# Side-chain swaps in a nanobody against a Microbulbifer histidine triad protein

The site on the histidine triad nucleotide-binding protein from Microbulbifer posed a problem of mixed chemistry. Nonpolar side chains lay among histidines, other polar groups and charged residues, many of them on loops. A binder had to cover the greasy surfaces without leaving buried polar groups short of partners.

Target sequence: MSKPSVFSRIIAGEVEADRVFEDEQCIVIRDRAPKAPTHLLIIPKKPLVNLLDAGAEDKPLLGHLLWVAAEMGRRLELDGYRLVMNNGPDAGQTVFHMHIHLLANRKMREQDLAE

Starting nanobody (VHH) sequence: QVQLQESGGGLVQAGGSLRLSCAASGSIDDIGFMGWYRQAPGKEREFVAAIYSDGSTYYADSVKGRFTISRDNAKNTVYLQMNSLKPEDTAVYYCAVADELRPGHLYWGQGTQVTVSS

Predicted structure:
Amino acid sequence: MSKPSVFSRIIAGEVEADRVFEDEQCIVIRDRAPKAPTHLLIIPKKPLVNLLDAGAEDKPLLGHLLWVAAEMGRRLELDGYRLVMNNGPDAGQTVFHMHIHLLANRKMREQDLAE
Amino acid sequence: QVQLQESGGGLVQAGGSLRLSCAASGSIDDIGFMGWYRQAPGKEREFVAAIYSDGSTYYADSVKGRFTISRDNAKNTVYLQMNSLKPEDTAVYYCAVADELRPGHLYWGQGTQVTVSS
């Protein structure tokens, strides 16, 4: 009954996106409003809302998303990158379909983590 | 540009009710996230409630069971029904929306004052 998320619609081909990787479990797209010269979104095909929606059976999927992040770092030859998952609206989540931000090719300092 | 028009604030006695509304207009493709935040004097803005385009809702623990968020997609309008109001609910309430295609980018309203007297 609920409307699918924008990410589910992208996965289904109903909304266009710049796809850089896809497998059976996830898709990687470029963010349309990038916060860094490299800004990817790593998105599970399973429409979990965020980490609070994940059960123990989702551990392999969560591990796979982090592995895909590492694979993007290798393929794009990134010297360093930051992974961010906004878990809930108070942490800035606005699309209720789990996604990991990969940010790279921008100066990123430890003191900026709480920005 | 996106414009947000909040209404429904005011002065109410403890235990009373208010209904806030916020209409979004302007250049926004597809509103996924609609929510309410509040800021009391001398405090940081805090999350109150949100509703996503699939009907999913989230509430801060402090308002669960007392506040209800809803939306009318045809009018691009979000509502916050606030029941059993307490003096601690006194704050400026801000409407916020986000385009589904721009994760994390919030557009903010100007705010509406809610004052709950004892």

All structures and binding effects described here were computed, and none was measured. Residues were numbered sequentially along each chain, not by an antibody scheme, and belong to the binder unless assigned to the target. Each candidate was made from the best design so far, called the parent, and compared with it.

## 1. G104Y

The CDR3 swap G104Y was predicted to impair binding severely. Glycine had hydrogen-bonded through its backbone to target T94, whereas the tyrosine candidate could not be placed reliably. A bulky ring may have fitted poorly where the loop approached so closely.

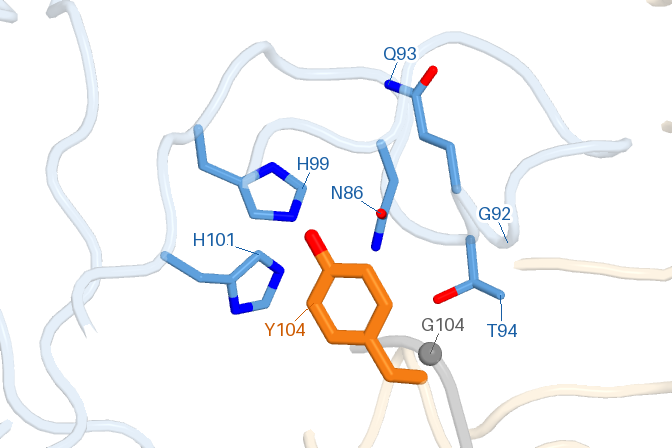
G104Y laid onto the parent's pose, with the old residue in gray, the new in orange, and target residues including N86, T94, H99 and H101 in blue. Dashes in these pictures mark polar contacts in a single prediction; a bond that most other predictions lack is treated as absent in the text.

## 2. D30G

D30G, in CDR1, left predicted binding essentially unchanged and was not kept. A salt bridge to target R9 disappeared, while framework F47 gained a backbone hydrogen bond to target D90. The bridge apparently contributed little, or its loss was offset.

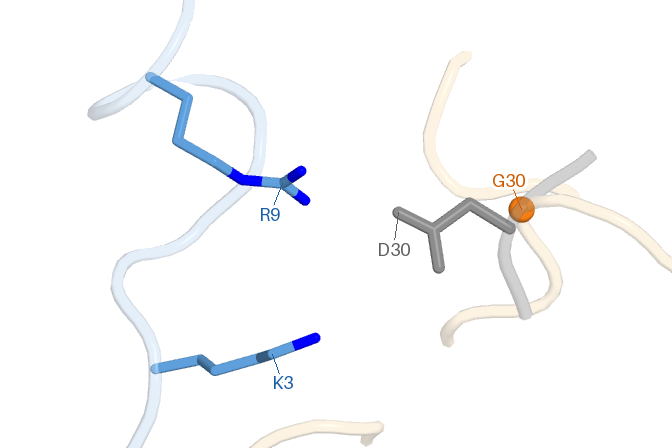
D30G beside target K3 and R9.

## 3. F33Y

The CDR1 swap F33Y was predicted to destabilize the complex. Phenylalanine had rested against target P89, T94 and F96. An added hydroxyl may have been hard to accommodate on this largely nonpolar patch, although the candidate's modelled placement was too uncertain to confirm this.

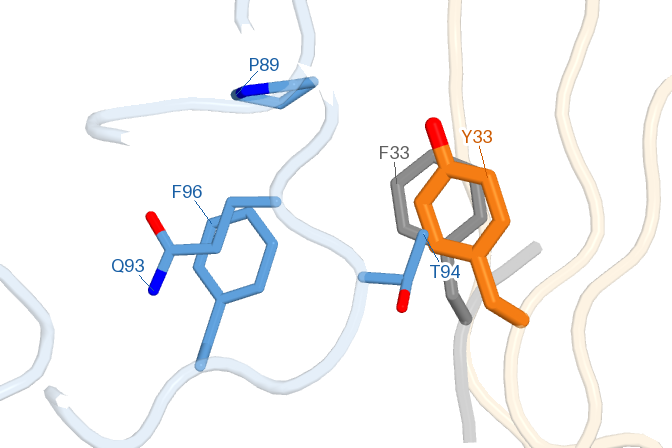
F33Y with target P89, Q93, T94 and F96.

## 4. Y52V

Y52V, in CDR2, was predicted to improve binding, and this candidate became the parent. Tyrosine had touched target V95 and F96, and valine kept only the F96 contact. F47 exchanged packing against target D90 for a backbone hydrogen bond, and Y58 lost contact with target P89. The smaller side chain may have let the surfaces settle together more comfortably.

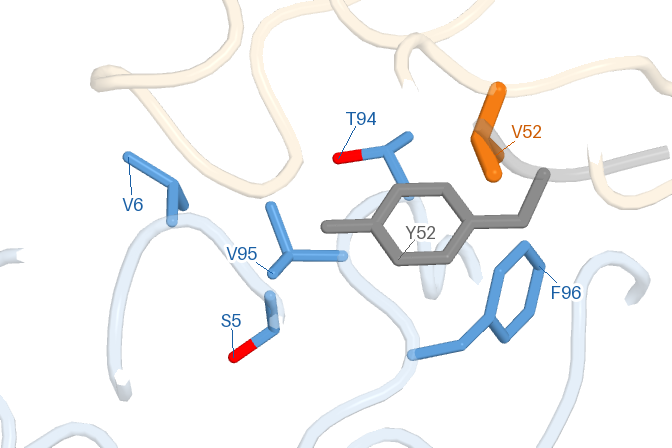
Y52V near target V6, T94, V95 and F96.

## 5. F33W, R102G and L106F

Together, F33W, R102G and L106F were predicted to destabilize the complex greatly. In the parent, F33 had met target T94 and F96, R102 target A33, and L106 target T94. No dependable arrangement emerged for the candidate. Crowding around target T94 or a looser CDR3 was plausible, but no single swap could be blamed.

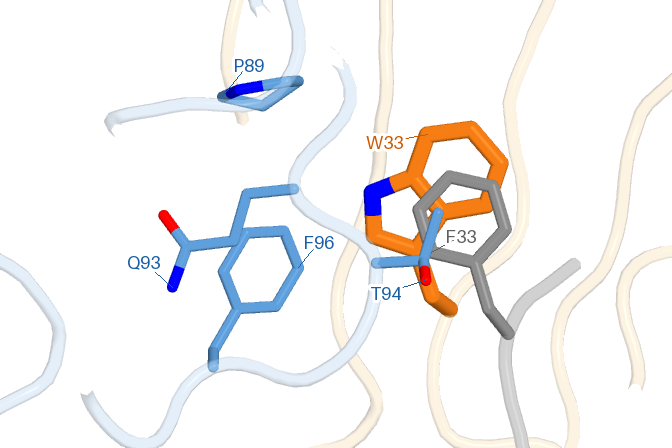
F33W with target P89, Q93, T94 and F96.

## 6. G104D

The swap G104D was predicted to improve binding greatly and was carried forward. Aspartate preserved the backbone hydrogen bond to target T94, added hydrogen bonds to target N86, T94, H99 and H101, and lay against target G92. F47 also regained packing against target D90. A compact carboxylate appeared well matched to this cluster of polar groups, most of which glycine could not reach.

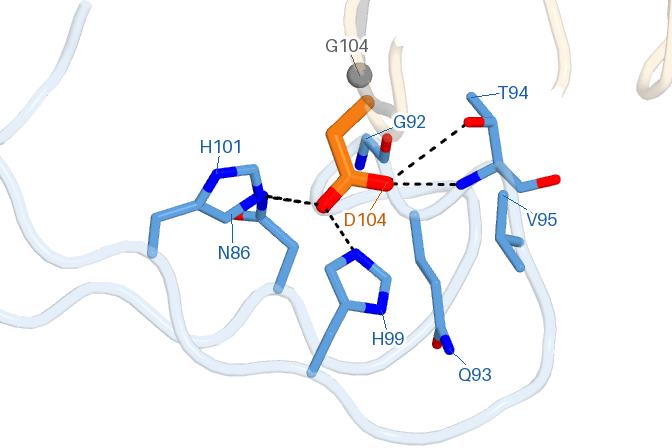
G104D among target N86, G92, T94, H99 and H101.

## 7. D54G

With D54G in CDR2, the predicted stability of the complex hardly moved, and the parent was retained. Aspartate had leaned on target S2 and K3, whereas glycine only grazed K3. Contacts of F47 with target D90 and L101 with target V6 also lapsed, suggesting that none of these was critical.

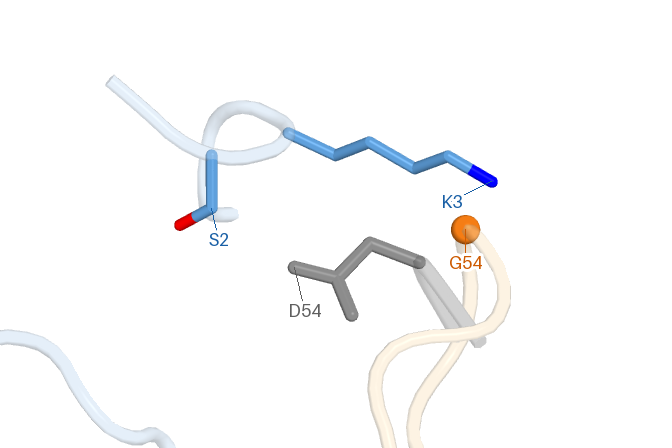
D54G beside target S2 and K3.

## 8. S56E

S56E, also in CDR2, had no appreciable predicted effect on binding and was set aside. Serine had brushed target S2, and glutamate brushed target K3 without forming a salt bridge. D54 gained a backbone hydrogen bond to that lysine, while L101 lost contact with target V6.

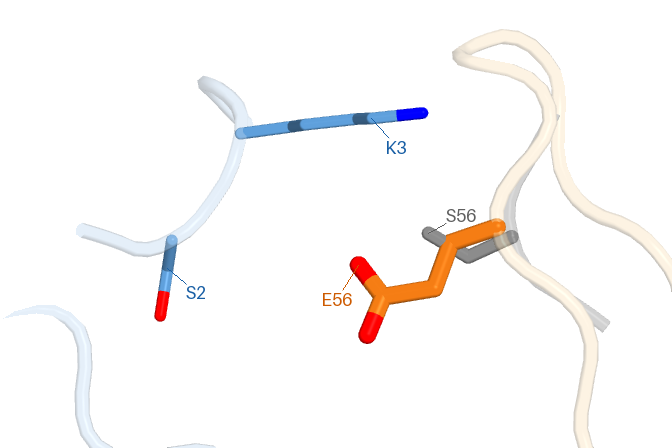
S56E near target S2 and K3.

## 9. E100Y, H105E and L106Y

The CDR3 combination of E100Y, H105E and L106Y was predicted to impair binding sharply. Position 100 gave up a salt bridge to target R9 for packing and hydrogen bonds along target K3 to V6. E105 formed a salt bridge with target K35, which histidine had simply touched. Y106 kept the contact with target T94 and added hydrogen bonds to the target backbone at P89 and Q93.

Elsewhere, D30 and S53 gained polar contacts with target K3, while D54, L101 and P103 lost packing. The contacts did not readily explain so large a setback, and the swaps could not be separated.

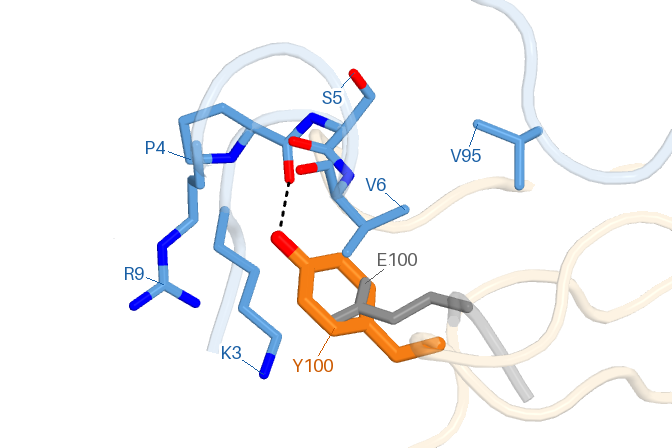
E100Y with target K3, P4, S5, V6 and R9.

## 10. E100L

On its own, E100L was predicted to destabilize the complex. Leucine still lay against target V6 but could not replace the salt bridge to target R9, and neighboring L101 slipped off target V6. Charge pairing with this target helix therefore seemed useful from position 100, although it had been dispensable from position 30.

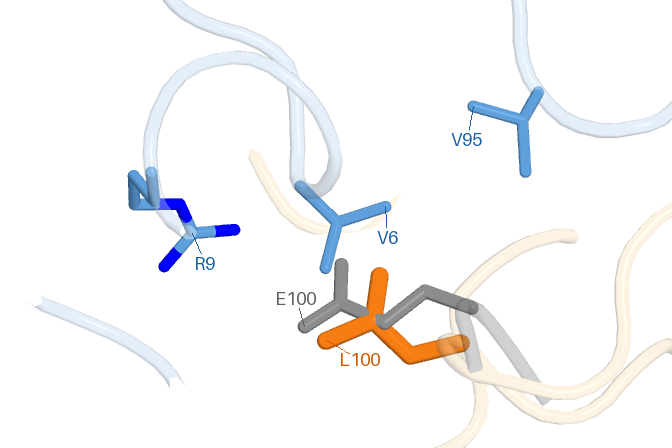
E100L beside target V6, R9 and V95.

## 11. S53N

The CDR2 candidate S53N was predicted to bind about as well as the parent, which stayed in place. Serine had made glancing contact with target K3, and asparagine only skimmed target K3 and R9, consistent with a position at the rim of the interface.

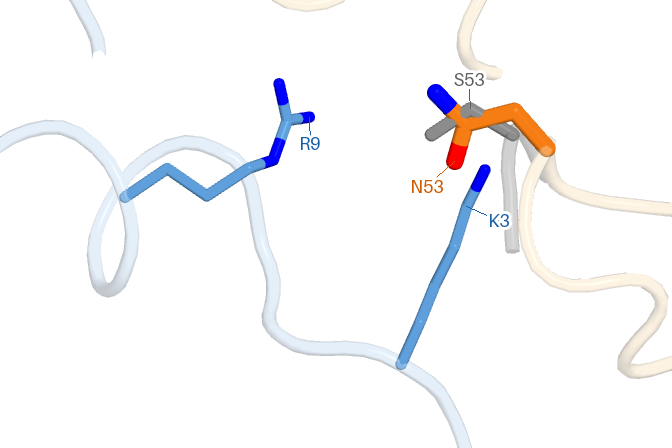
S53N near target K3 and R9.

## 12. D54G, S56E and R102I

In combination, D54G, S56E and R102I were predicted to stabilize the complex, and all three passed into the parent. G54 relinquished most contact with target S2 and K3, while E56 now packed against and hydrogen-bonded to target S2. I102 touched target A33, as arginine had.

Isoleucine may have suited that small nonpolar partner better. However, although the other two swaps had been neutral separately, R102I was never tested alone, so the gain could also have been cooperative.

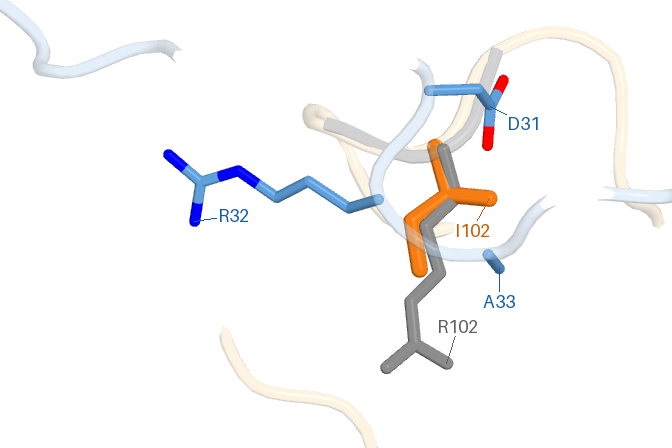
R102I with target D31, R32 and A33.

## 13. D104N

D104N was predicted to impair binding severely. Asparagine retained hydrogen bonds to target N86, H99 and H101, but lost packing against both histidines and bonded to the target backbone at G92 instead of T94. Because the two side chains are nearly equal in size, the result pointed to a need for aspartate's negative charge or its paired acceptor oxygens.

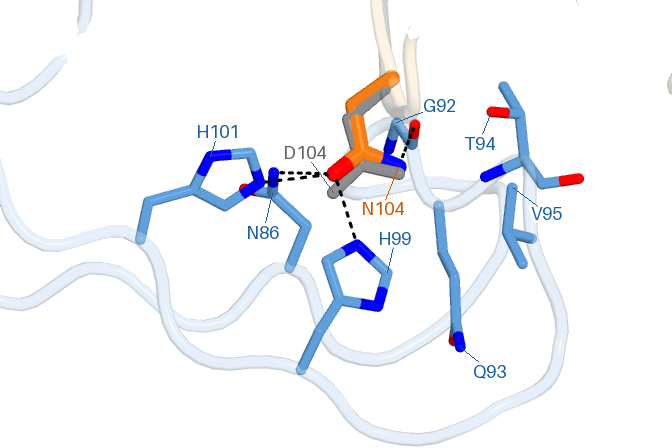
D104N among target N86, G92, T94, H99 and H101.

## 14. L101F

Predicted binding was much the same after the CDR3 swap L101F, which was not adopted. Phenylalanine kept leucine's contacts with target V6 and R32 and also reached target V15. There seemed to be room for a ring, but no evident benefit from it.

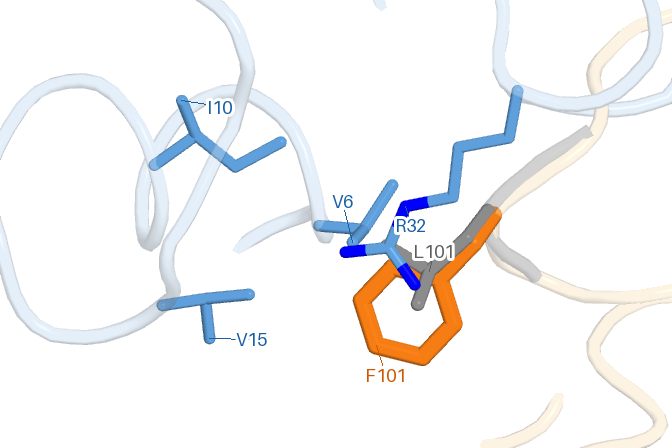
L101F with target V6, I10, V15 and R32.

## 15. D104F

The swap D104F was predicted to destabilize the complex greatly. The ring contacted target F7, D31, L41, V95, H99 and H101, but all of aspartate's hydrogen bonds vanished. Y37 also parted from target P89, and A98 from target T94, although P103 gained a backbone hydrogen bond to that threonine. Nonpolar bulk apparently could not substitute for the polar network.

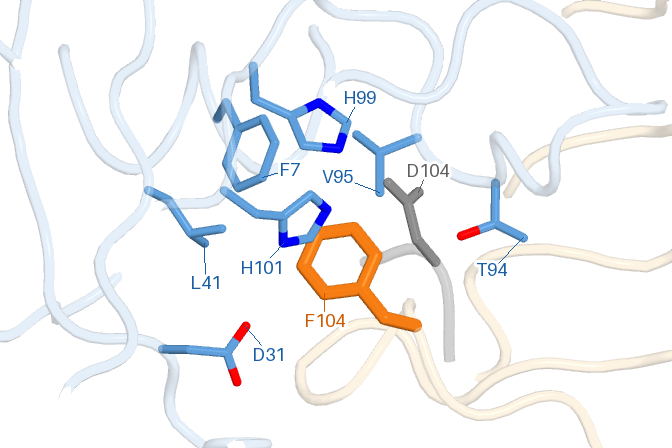
D104F among target F7, D31, L41, V95, H99 and H101.

## 16. G54H

G54H was predicted to neither improve nor impair binding appreciably, so glycine remained. Histidine settled against target K3, which glycine had scarcely reached. Together with D54G, this suggested that contact from position 54 mattered little by itself.

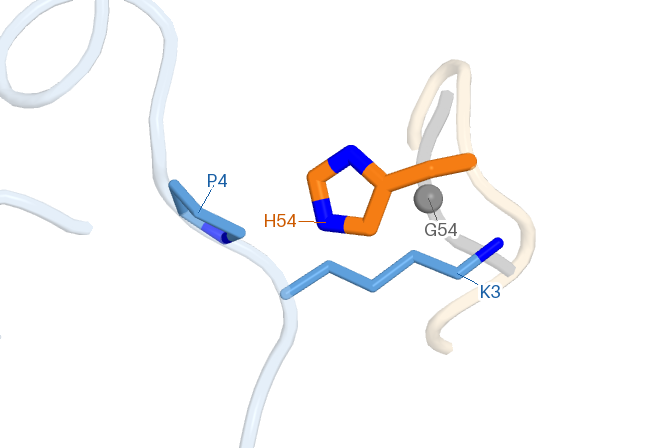
G54H beside target K3 and P4.

## 17. A98L, L101F and D104E

Combining A98L, L101F and D104E was predicted to impair binding greatly. L98 still touched target T94, and F101 again reached target V15. E104 hydrogen-bonded to target T94, H99 and H101 but no longer engaged target N86 or G92, and Y37 lost its hold on target P89. Since L101F alone had been neutral, extra length at position 98, 104 or both was the likelier cause.

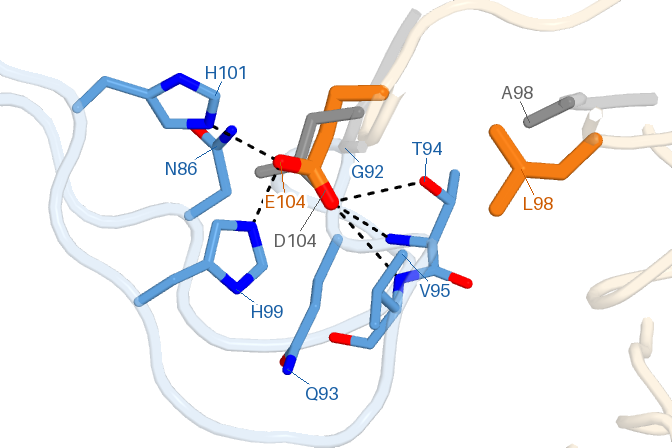
D104E and A98L with target N86, G92, T94, H99 and H101.

## The final design and what the target favored

The best design was candidate 12, which carried Y52V, D54G, S56E, R102I and G104D. It was predicted to bind far better than the starting nanobody, with a confidently modelled interface.

Final sequence: QVQLQESGGGLVQAGGSLRLSCAASGSIDDIGFMGWYRQAPGKEREFVAAIVSGGETYYADSVKGRFTISRDNAKNTVYLQMNSLKPEDTAVYYCAVADELIPDHLYWGQGTQVTVSS

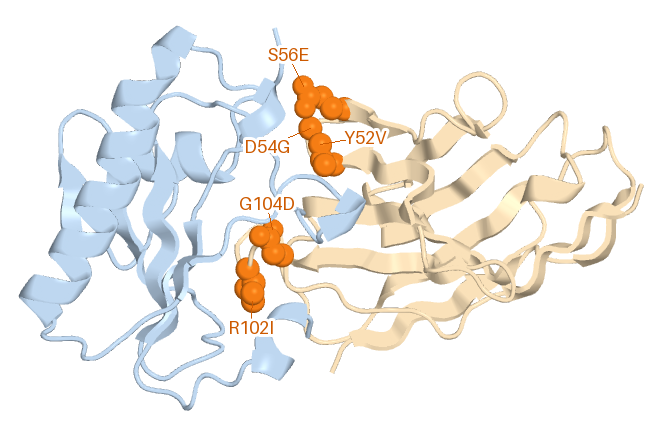
The whole final complex, with the target in pale blue, the binder in pale orange, and side chains that differ from the start as orange spheres.

Above all, the predictions favored aspartate at position 104, a short, charged hydrogen-bond acceptor facing target N86, T94, H99 and H101. They also favored glutamate at 100, paired with target R9, and phenylalanine at 33 with a compact valine at 52 against target F96. G54, E56 and I102 were favored as a set. Further modelled support, never tested by swaps, came from Y37 and F47 against target P89 and from P103 against target F7, L41, V95 and H99.

Single swaps at 30, 53, 54, 56 and 101 made little difference. The predictions argued against an aromatic ring or a neutral amide at 104, a hydroxyl on the ring at 33, and removal of the charge at 100. Every combination that enlarged position 98 or 106 beside target T94 also fared badly, although those swaps were never isolated.